# Side-chain choices in a minibinder against a NUDIX hydrolase

The target is a NUDIX hydrolase, one of a family of enzymes that cleave nucleoside diphosphate derivatives.

Target sequence: MHKQPSLAADCVVFDPAGRLLLIRRKNPPFRGQYALPGGFVDYGERMEEAALRELREETGIEGRIVRLIGVYSRPDRDPRGHCVSAAYLIEAGSHKAVAGDDAAEAEFVSNFRAEKLAFDHDEIVADALAQRDGPKSA

The site is built mostly from loops. One target loop presents N27, P28, P29, F30 and R31, and another presents D76, D78, P79, R80 and G81. The target's K3, near its N-terminus, and its strand residues S6 and F40 complete a surface that mixes nonpolar rings with charged side chains.

The binder is a helical protein of 79 residues, starting from this sequence: GLEKILEVLEKVFIKYGLPPEQARKIAEMVVKEVMEIVKEEGITGEKEILKKFEEQLELAFKDVDQDILRDLREFFRNQ

Predicted starting complex, target first:
């Protein structure tokens, strides 16, 4: 029997003020902690499509892929099982404001560096920030 | 009780690949987090608490790992 890892896509979205879009998890594991918007890739779906779909579903935000930040593949990054994530930098569209009452479940957070994020999402954010600074000499 | 659920979670996580120290930590996290939900919803009966655990674990694993979920379902079936 050939067991395979799950595939996920995660979204890094900054607003013009440099705040990071985060959601609060409602269910275990990491219940109540901030996490990046994201979720599992559906069969027949491109990774980029999954990222944008999950972003819209969890936060109401439409966006555009800017680039791949990286692939996060340690077998133990998700306590539920082996899950590989592709993380994308996403630019929010003109309707990026979190409208309606669902704003309590998603927000742009200014002090995100002080937050302990679910899973390995701290690494994803750190990588996204490092890429803005450009590569350092090898 | 809660100790038995903790033991089952830890064992199942180890069986399916999590290092033992991490399996214990995450099992403890899950038990604590479900009990927070139990408290918030005002659930007080032992059978109802076990049902809440089963419901939350089903939700957490249904799209992730069917082997873990199968083992957990077997445990709850025997309670």
């Amino acid at each position: 029997m050939h067991k395979q890892p799950s595939l996920a896509a995660d979204c890094v979205v900054f607003d013009p003020a440099g705040r990071l879009l985060l959601i609060r998890r409602k269910n275990p594991p990491f219940r109540g902690q901030y996490a990046l918007p994201g979720g599992f890739v559906d069969y027949g779906e491109r990774m980029e499509e999954a990222a944008l779909r999950e972003l819209r579903e969890e936060t109401g935000i439409e966006g555009r892929i800017v680039r791949l930040i990286g692939v996060y593949s340690r077998p133990d990054r998700d306590p539920r099982g082996h899950c590989v994530s592709a993380a994308y930098l996403i630019e929010a569209g003109s309707h990026k404001a979190v409208a309606g009452d669902d704003a309590a479940e998603a927000e742009f957070v200014s002090n995100f560096r002080a937050e302990k994020l679910a899973f390995d999402h701290d690494e994803i954010v750190a990588d996204a920030l490092a890429q803005r600074d450009g590569p350092k000499s090898a | 009780g809660l100790e038995k659920i903790l033991e089952v979670l830890e064992k199942v996580f180890i069986k399916y690949g999590l290092p033992p120290e991490q399996a214990r930590k995450i099992a403890e996290m899950v038990v604590k987090e479900v009990m927070e939900i139990v408290k918030e919803e005002g659930i007080t009966g032992e059978k109802e608490i076990l049902k809440k655990f089963e419901e939350q674990l089903e939700l957490a694993f249904k799209d992730v790992d069917q082997d873990i979920l199968r083992d957990l379902r077997e445990f709850f079936r025997n309670q």

All structures and outcomes here come from a computer model, and none is measured in an experiment. Each round makes substitutions in the reference, the best binder so far, and they carry forward only if the variant ranks higher.

## Round 1: F13Y and V64E

F13Y with V64E appears highly detrimental to predicted binding. In the reference, the binder's loop residue V64 rests against target F40 and R80, while F13 in helix 1 has no lasting contact with the target. The variant cannot be placed reliably. A carboxylate beside the ring of target F40 is a plausible cause, although F13Y may contribute.

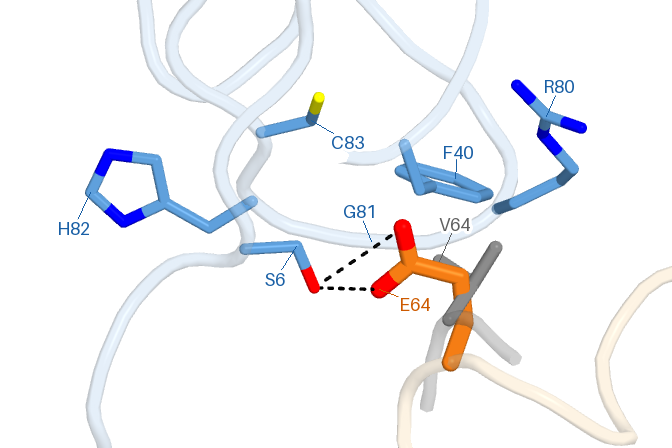
V64E is shown near target F40 and R80, with the old side chain gray, the new one orange and the target's residues blue. In every panel, a dashed line is a polar contact in that particular model; a bond that most other predictions lack is treated as absent in the text.

## Round 2: D63L and D65S

D63L with D65S yields a binder predicted to grip the target far less firmly than the reference, and its position becomes uncertain. Both residues lie in a binder loop, where D63 leans on target F40 and D65 forms a salt bridge with target K3. Serine cannot supply that charge, and replacing both aspartates may also reshape the loop.

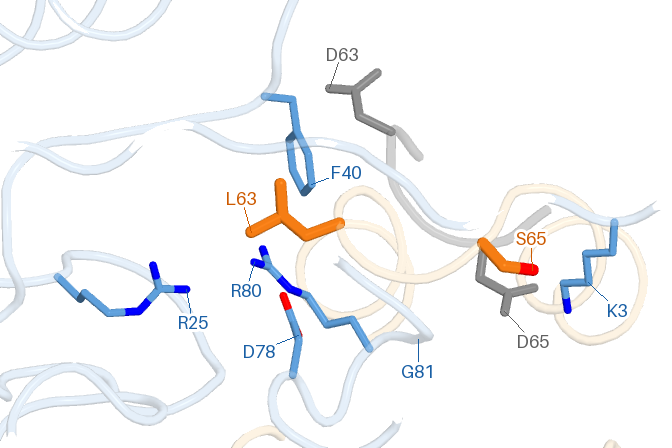
D63L and D65S are overlaid on the reference pose near target K3, F40 and R80.

## Round 3: V8A

Per the model, binding after V8A moves downward relative to the reference. Neither valine nor alanine at this helix 1 position keeps contact with the target, so the contacts do not explain the loss.

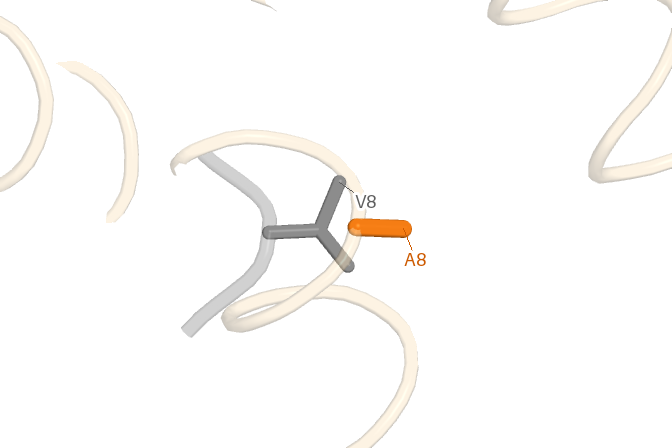
V8A is shown with no target residue close enough to draw.

## Round 4: Q22N

Q22N appears detrimental to predicted binding. This helix 2 residue only grazes target D76, before and after. Asparagine keeps the amide but is one methylene shorter, so reach may matter, though the contacts show no clear difference.

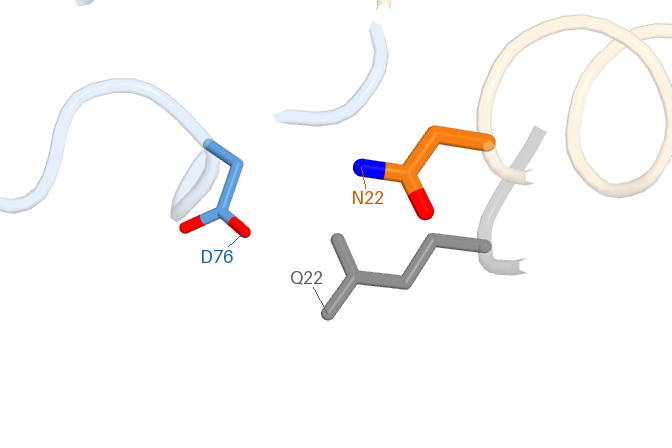
Q22N is shown beside target D76.

## Round 5: D63V and V64F

D63V with V64F yields a binder expected to hold the target less firmly than the reference. Both original loop residues lie against target F40, and V64 also meets target R80. The variant has no dependable placement. Extra hydrophobicity seems insufficient here: phenylalanine may be too bulky, or valine may suit the loop less well than aspartate.

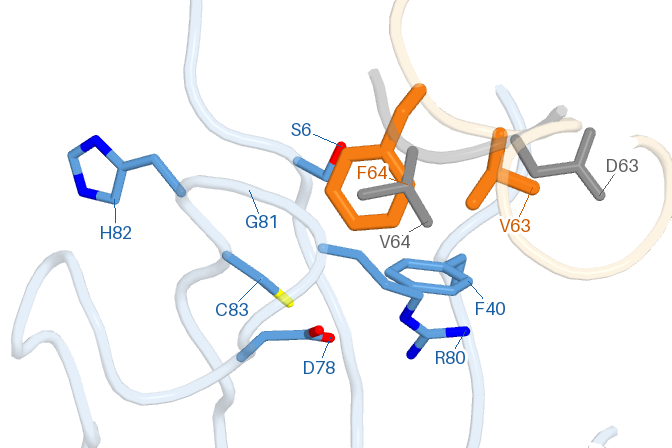
D63V and V64F are shown near target F40 and R80.

## Round 6: D67L

Per the model, binding after D67L moves upward, and this variant becomes the reference. In helix 4, D67 just brushes target K3, while leucine has no persistent target contact. No new contact explains the gain. Leucine favors helices more than aspartate does, so it may steady the binder itself.

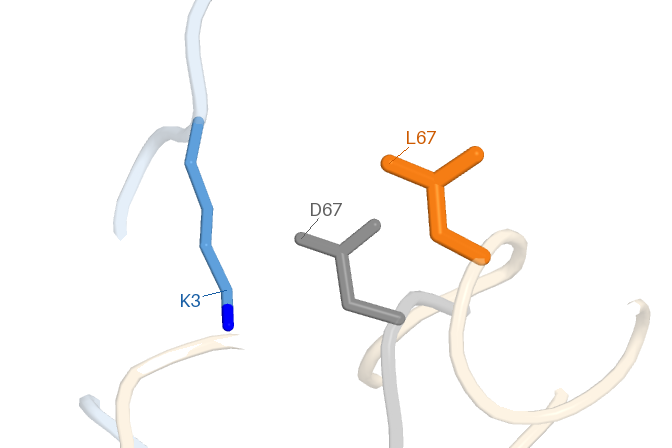
D67L is shown near target K3.

## Round 7: E33D and E40N

E33D with E40N appears very harmful to predicted binding, compared with the new reference. In helix 2, E33 lies across target P28, F30 and R31 and hydrogen-bonds to the backbone of the latter two, while E40 forms a salt bridge with target R31. The model cannot dock the variant with confidence. Aspartate may fall short of that backbone, and asparagine lacks the charge for the bridge.

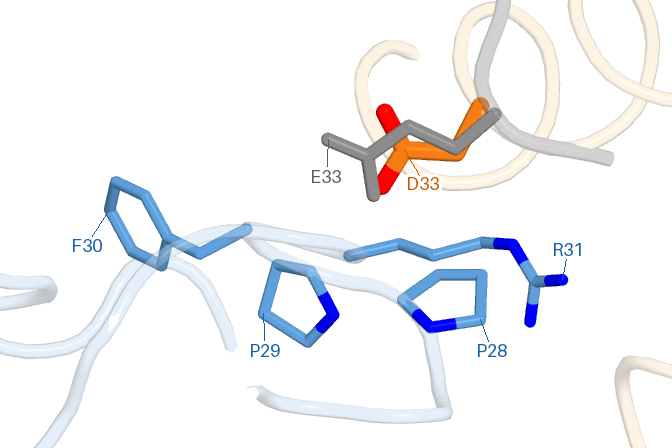
E33D is shown with target P28, P29, F30 and R31.

## Round 8: M29I and E40Q

M29I with E40Q yields a binder with a much weaker predicted grip than the reference and no settled pose. The flexible M29 of helix 2 fits against target P29 and F30, a fit that branched isoleucine may not reproduce. Glutamine keeps the length of E40 but removes its charge pairing with target R31. Either change could be responsible.

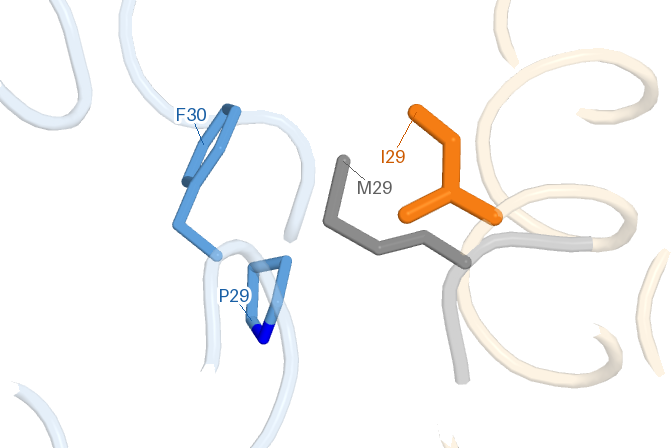
M29I is shown beside target P29 and F30.

## Round 9: E40Y

Per the model, binding after E40Y falls far below the reference. The glutamate that pairs with target R31 becomes a neutral aromatic residue, and the binder's placement turns doubtful. This lone substitution shows that position 40 matters in itself. Lost charge would also fit rounds 7 and 8, though tyrosine's bulk may add to the damage.

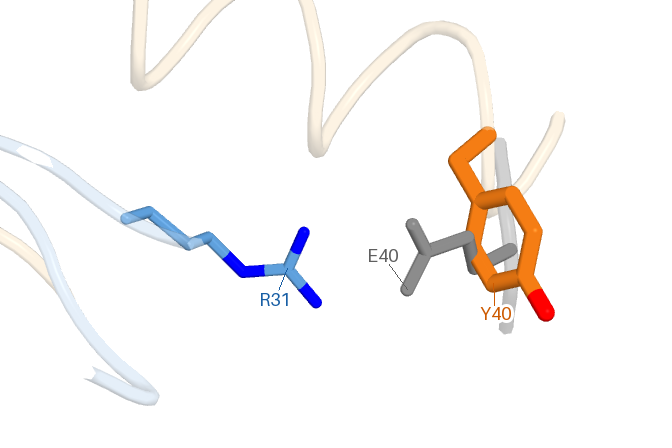
E40Y is shown beside target R31.

## Round 10: E40K and Q56E

E40K with Q56E appears strongly detrimental to computed binding, and no reliable complex emerges. Lysine puts a positive charge where E40 pairs with target R31, probably turning attraction into repulsion. In helix 3, Q56 hydrogen-bonds to target N27, and a glutamate side chain can accept such a bond but cannot donate one. The two effects cannot be separated here.

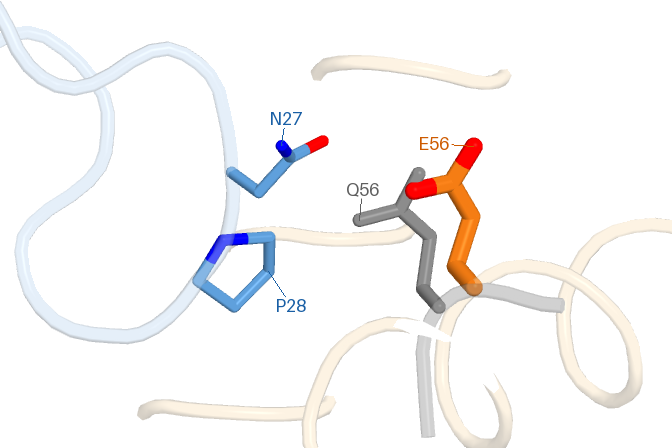
Q56E is overlaid on the reference pose near target N27 and P28.

## Round 11: I26Y and F61A

I26Y with F61A yields a binder modelled to grip far more loosely than the reference. I26 in helix 2 sits against target P79 and R80, and F61 in helix 3 presses on the same arginine. The variant's orientation is unresolved. Tyrosine may crowd this patch, while alanine removes a ring that probably supports the arginine's long side chain.

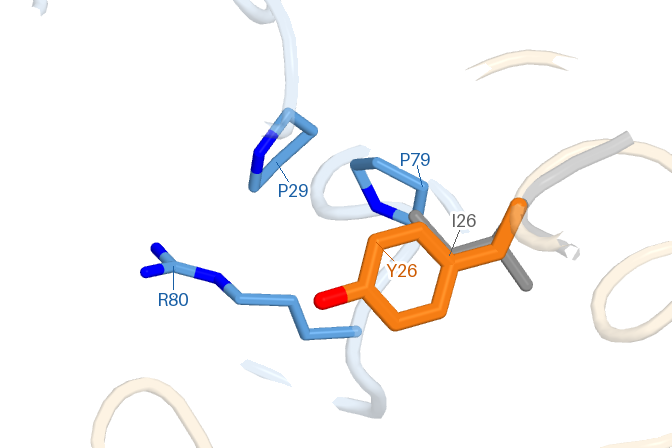
I26Y is shown with target P29, P79 and R80.

## Round 12: V34M and A60R

Per the model, binding after V34M and A60R drops steeply from the reference, leaving no trustworthy pose. V34 in helix 2 lightly touches target P28, and the backbone of A60 in helix 3 hydrogen-bonds to target R80. Both replacements are larger and may not fit, and the new arginine could also repel target R80.

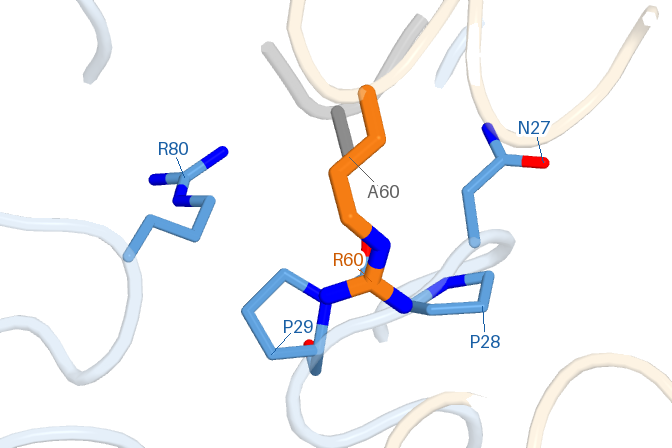
A60R is overlaid on the reference pose near target N27, P28, P29 and R80.

## Round 13: E33D and I37E

E33D with I37E appears severely detrimental to predicted binding, and the binder's position is again unclear. Shortening E33 threatens its hydrogen bonds to the backbone of target F30 and R31. One helical turn along, I37 offers target R31 a nonpolar surface that glutamate would make polar. Another acid near that arginine does not rescue this variant, though neither substitution is tested alone.

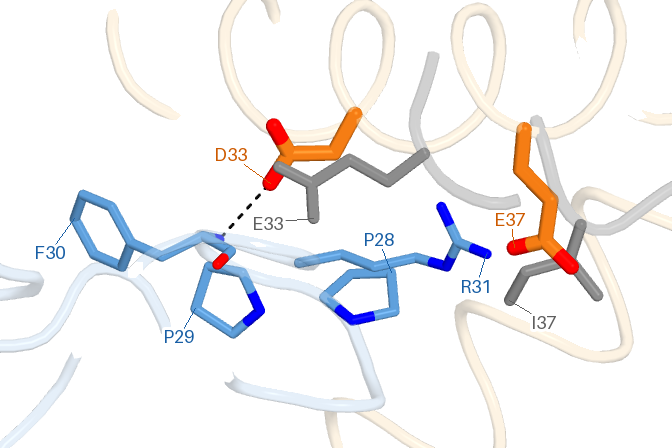
E33D and I37E are shown with target P28, P29, F30 and R31.

## Round 14: V8A and F75W

V8A with F75W yields a binder predicted to grip more firmly, and both join D67L in the reference. Neither position, in helices 1 and 4 respectively, has a stable target contact before or after. Since V8A alone loses in round 3, the larger tryptophan may improve the binder's internal packing or compensate for the smaller alanine. This remains an inference, because F75W is never tried alone and the reference has changed since that round.

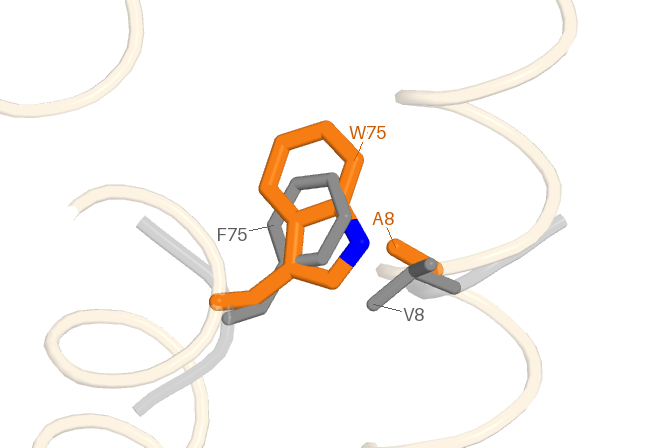
V8A and F75W are shown with no target residue near enough to draw.

## Round 15: E36M and Q56N

Per the model, binding after E36M and Q56N moves sharply downward from the updated reference. E36 in helix 2 forms a salt bridge with target R31, while Q56 lies against target N27 and hydrogen-bonds to it. The variant finds no convincing arrangement. Methionine cannot form the bridge, and the shorter asparagine may not reach its partner.

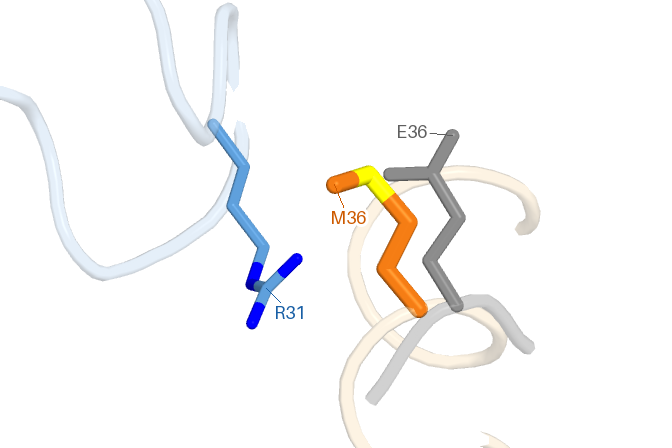
E36M is overlaid on the reference pose beside target R31.

## Round 16: V12I and Y16N

V12I with Y16N appears beneficial to predicted binding, and both helix 1 substitutions enter the reference. Position 12 has no regular target contact with either residue. Position 16 keeps its backbone hydrogen bond to target K3, which evidently does not need the tyrosine ring. Elsewhere, the binder's Q22 settles against target D76, while its L18 stops packing against target R80. A small repositioning may underlie the gain, but neither substitution can be credited alone.

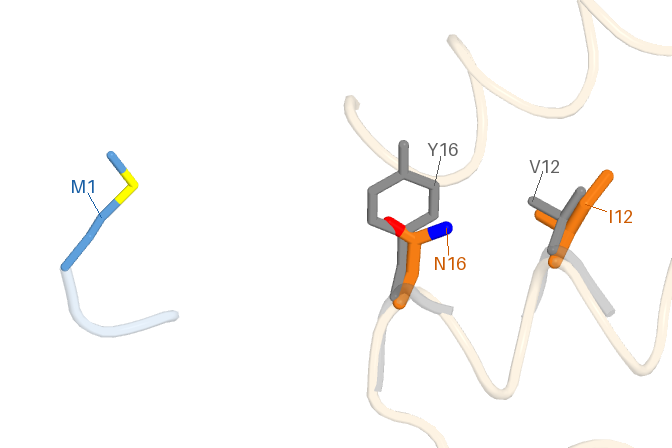
V12I and Y16N are shown with target M1.

## Round 17: L18Y and I26A

L18Y with I26A yields a binder expected to grip much less firmly than the reference. The loop residue L18 only skims target P79, R80 and G81, whereas tyrosine hydrogen-bonds to their backbone. However, I26 nestles against target P29, P79 and R80, and alanine retains only a faint touch on P79.

The binder's M29 and I37 gain contact with target P79 and P28 respectively, but its Q22 loses both its packing against target P79 and its hydrogen bonds to the backbone of target D78 and P79. The new contacts apparently fail to repay these losses, a reminder to inspect the whole interface.

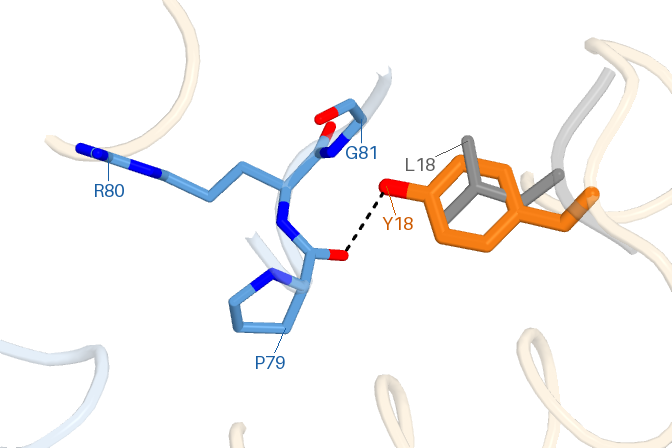
L18Y is shown beside target P79, R80 and G81.

## Round 18: Q22F and E40K

Per the model, binding after Q22F and E40K sinks far below the reference, with no secure placement. Q22 lies against target D76 and P79 and hydrogen-bonds to the backbone of target D78 and P79, bonds that a phenylalanine side chain cannot make. E40K again sets a positive charge by target R31, which might suffice to explain the loss.

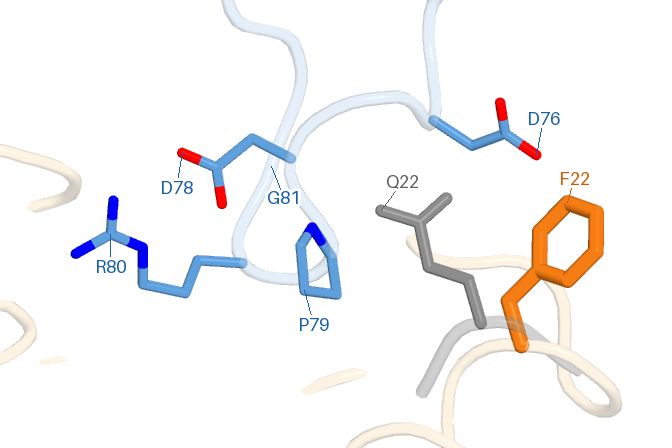
Q22F is overlaid on the reference pose near target D76, D78 and P79.

## What this target wants from a binder

The best design is the round 16 variant, which carries V8A, V12I, Y16N, D67L and F75W. It ranks far above the start, and its interface is predicted with confidence.

Final sequence: GLEKILEALEKIFIKNGLPPEQARKIAEMVVKEVMEIVKEEGITGEKEILKKFEEQLELAFKDVDQLILRDLREWFRNQ

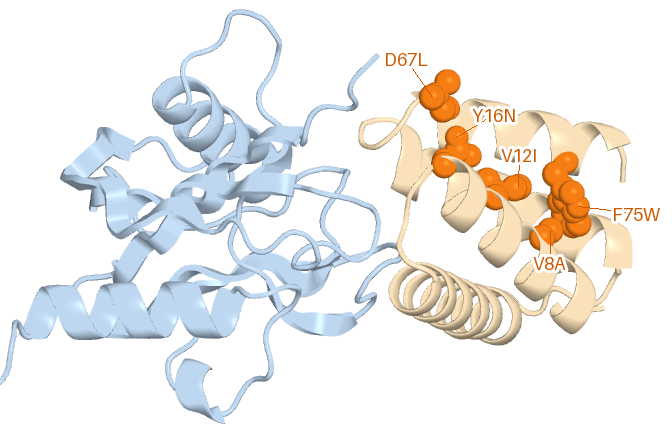
The final complex is shown with the target pale blue, the binder pale orange and the side chains that differ from the start as orange spheres.

The predictions favor an interface centered on helix 2. Around target R31, they favor glutamates at binder positions 36 and 40, a nonpolar isoleucine at 37, and a glutamate at 33 long enough to reach the target's backbone. The target's prolines are met by hydrophobic I26 and M29, while Q22 supplies an amide that reaches the backbone of target D78 and P79.

In helix 3 and the following loop, the favored arrangement has Q56 hydrogen-bonding to target N27, small A60 and aromatic F61 beside target R80, D63 and compact V64 against target F40, and acidic D65 paired with target K3. Among these interface positions, only 22 and 40 are tested alone, so the other preferences are less certain.

The predictions argue against removing the acids near target R31, adding positive charge beside target R31 or R80, shortening hydrogen-bonding side chains, or greatly resizing the nonpolar residues at the interface. They favor keeping those side chains and refining helices 1 and 4, at positions whose side chains have little direct contact with the target.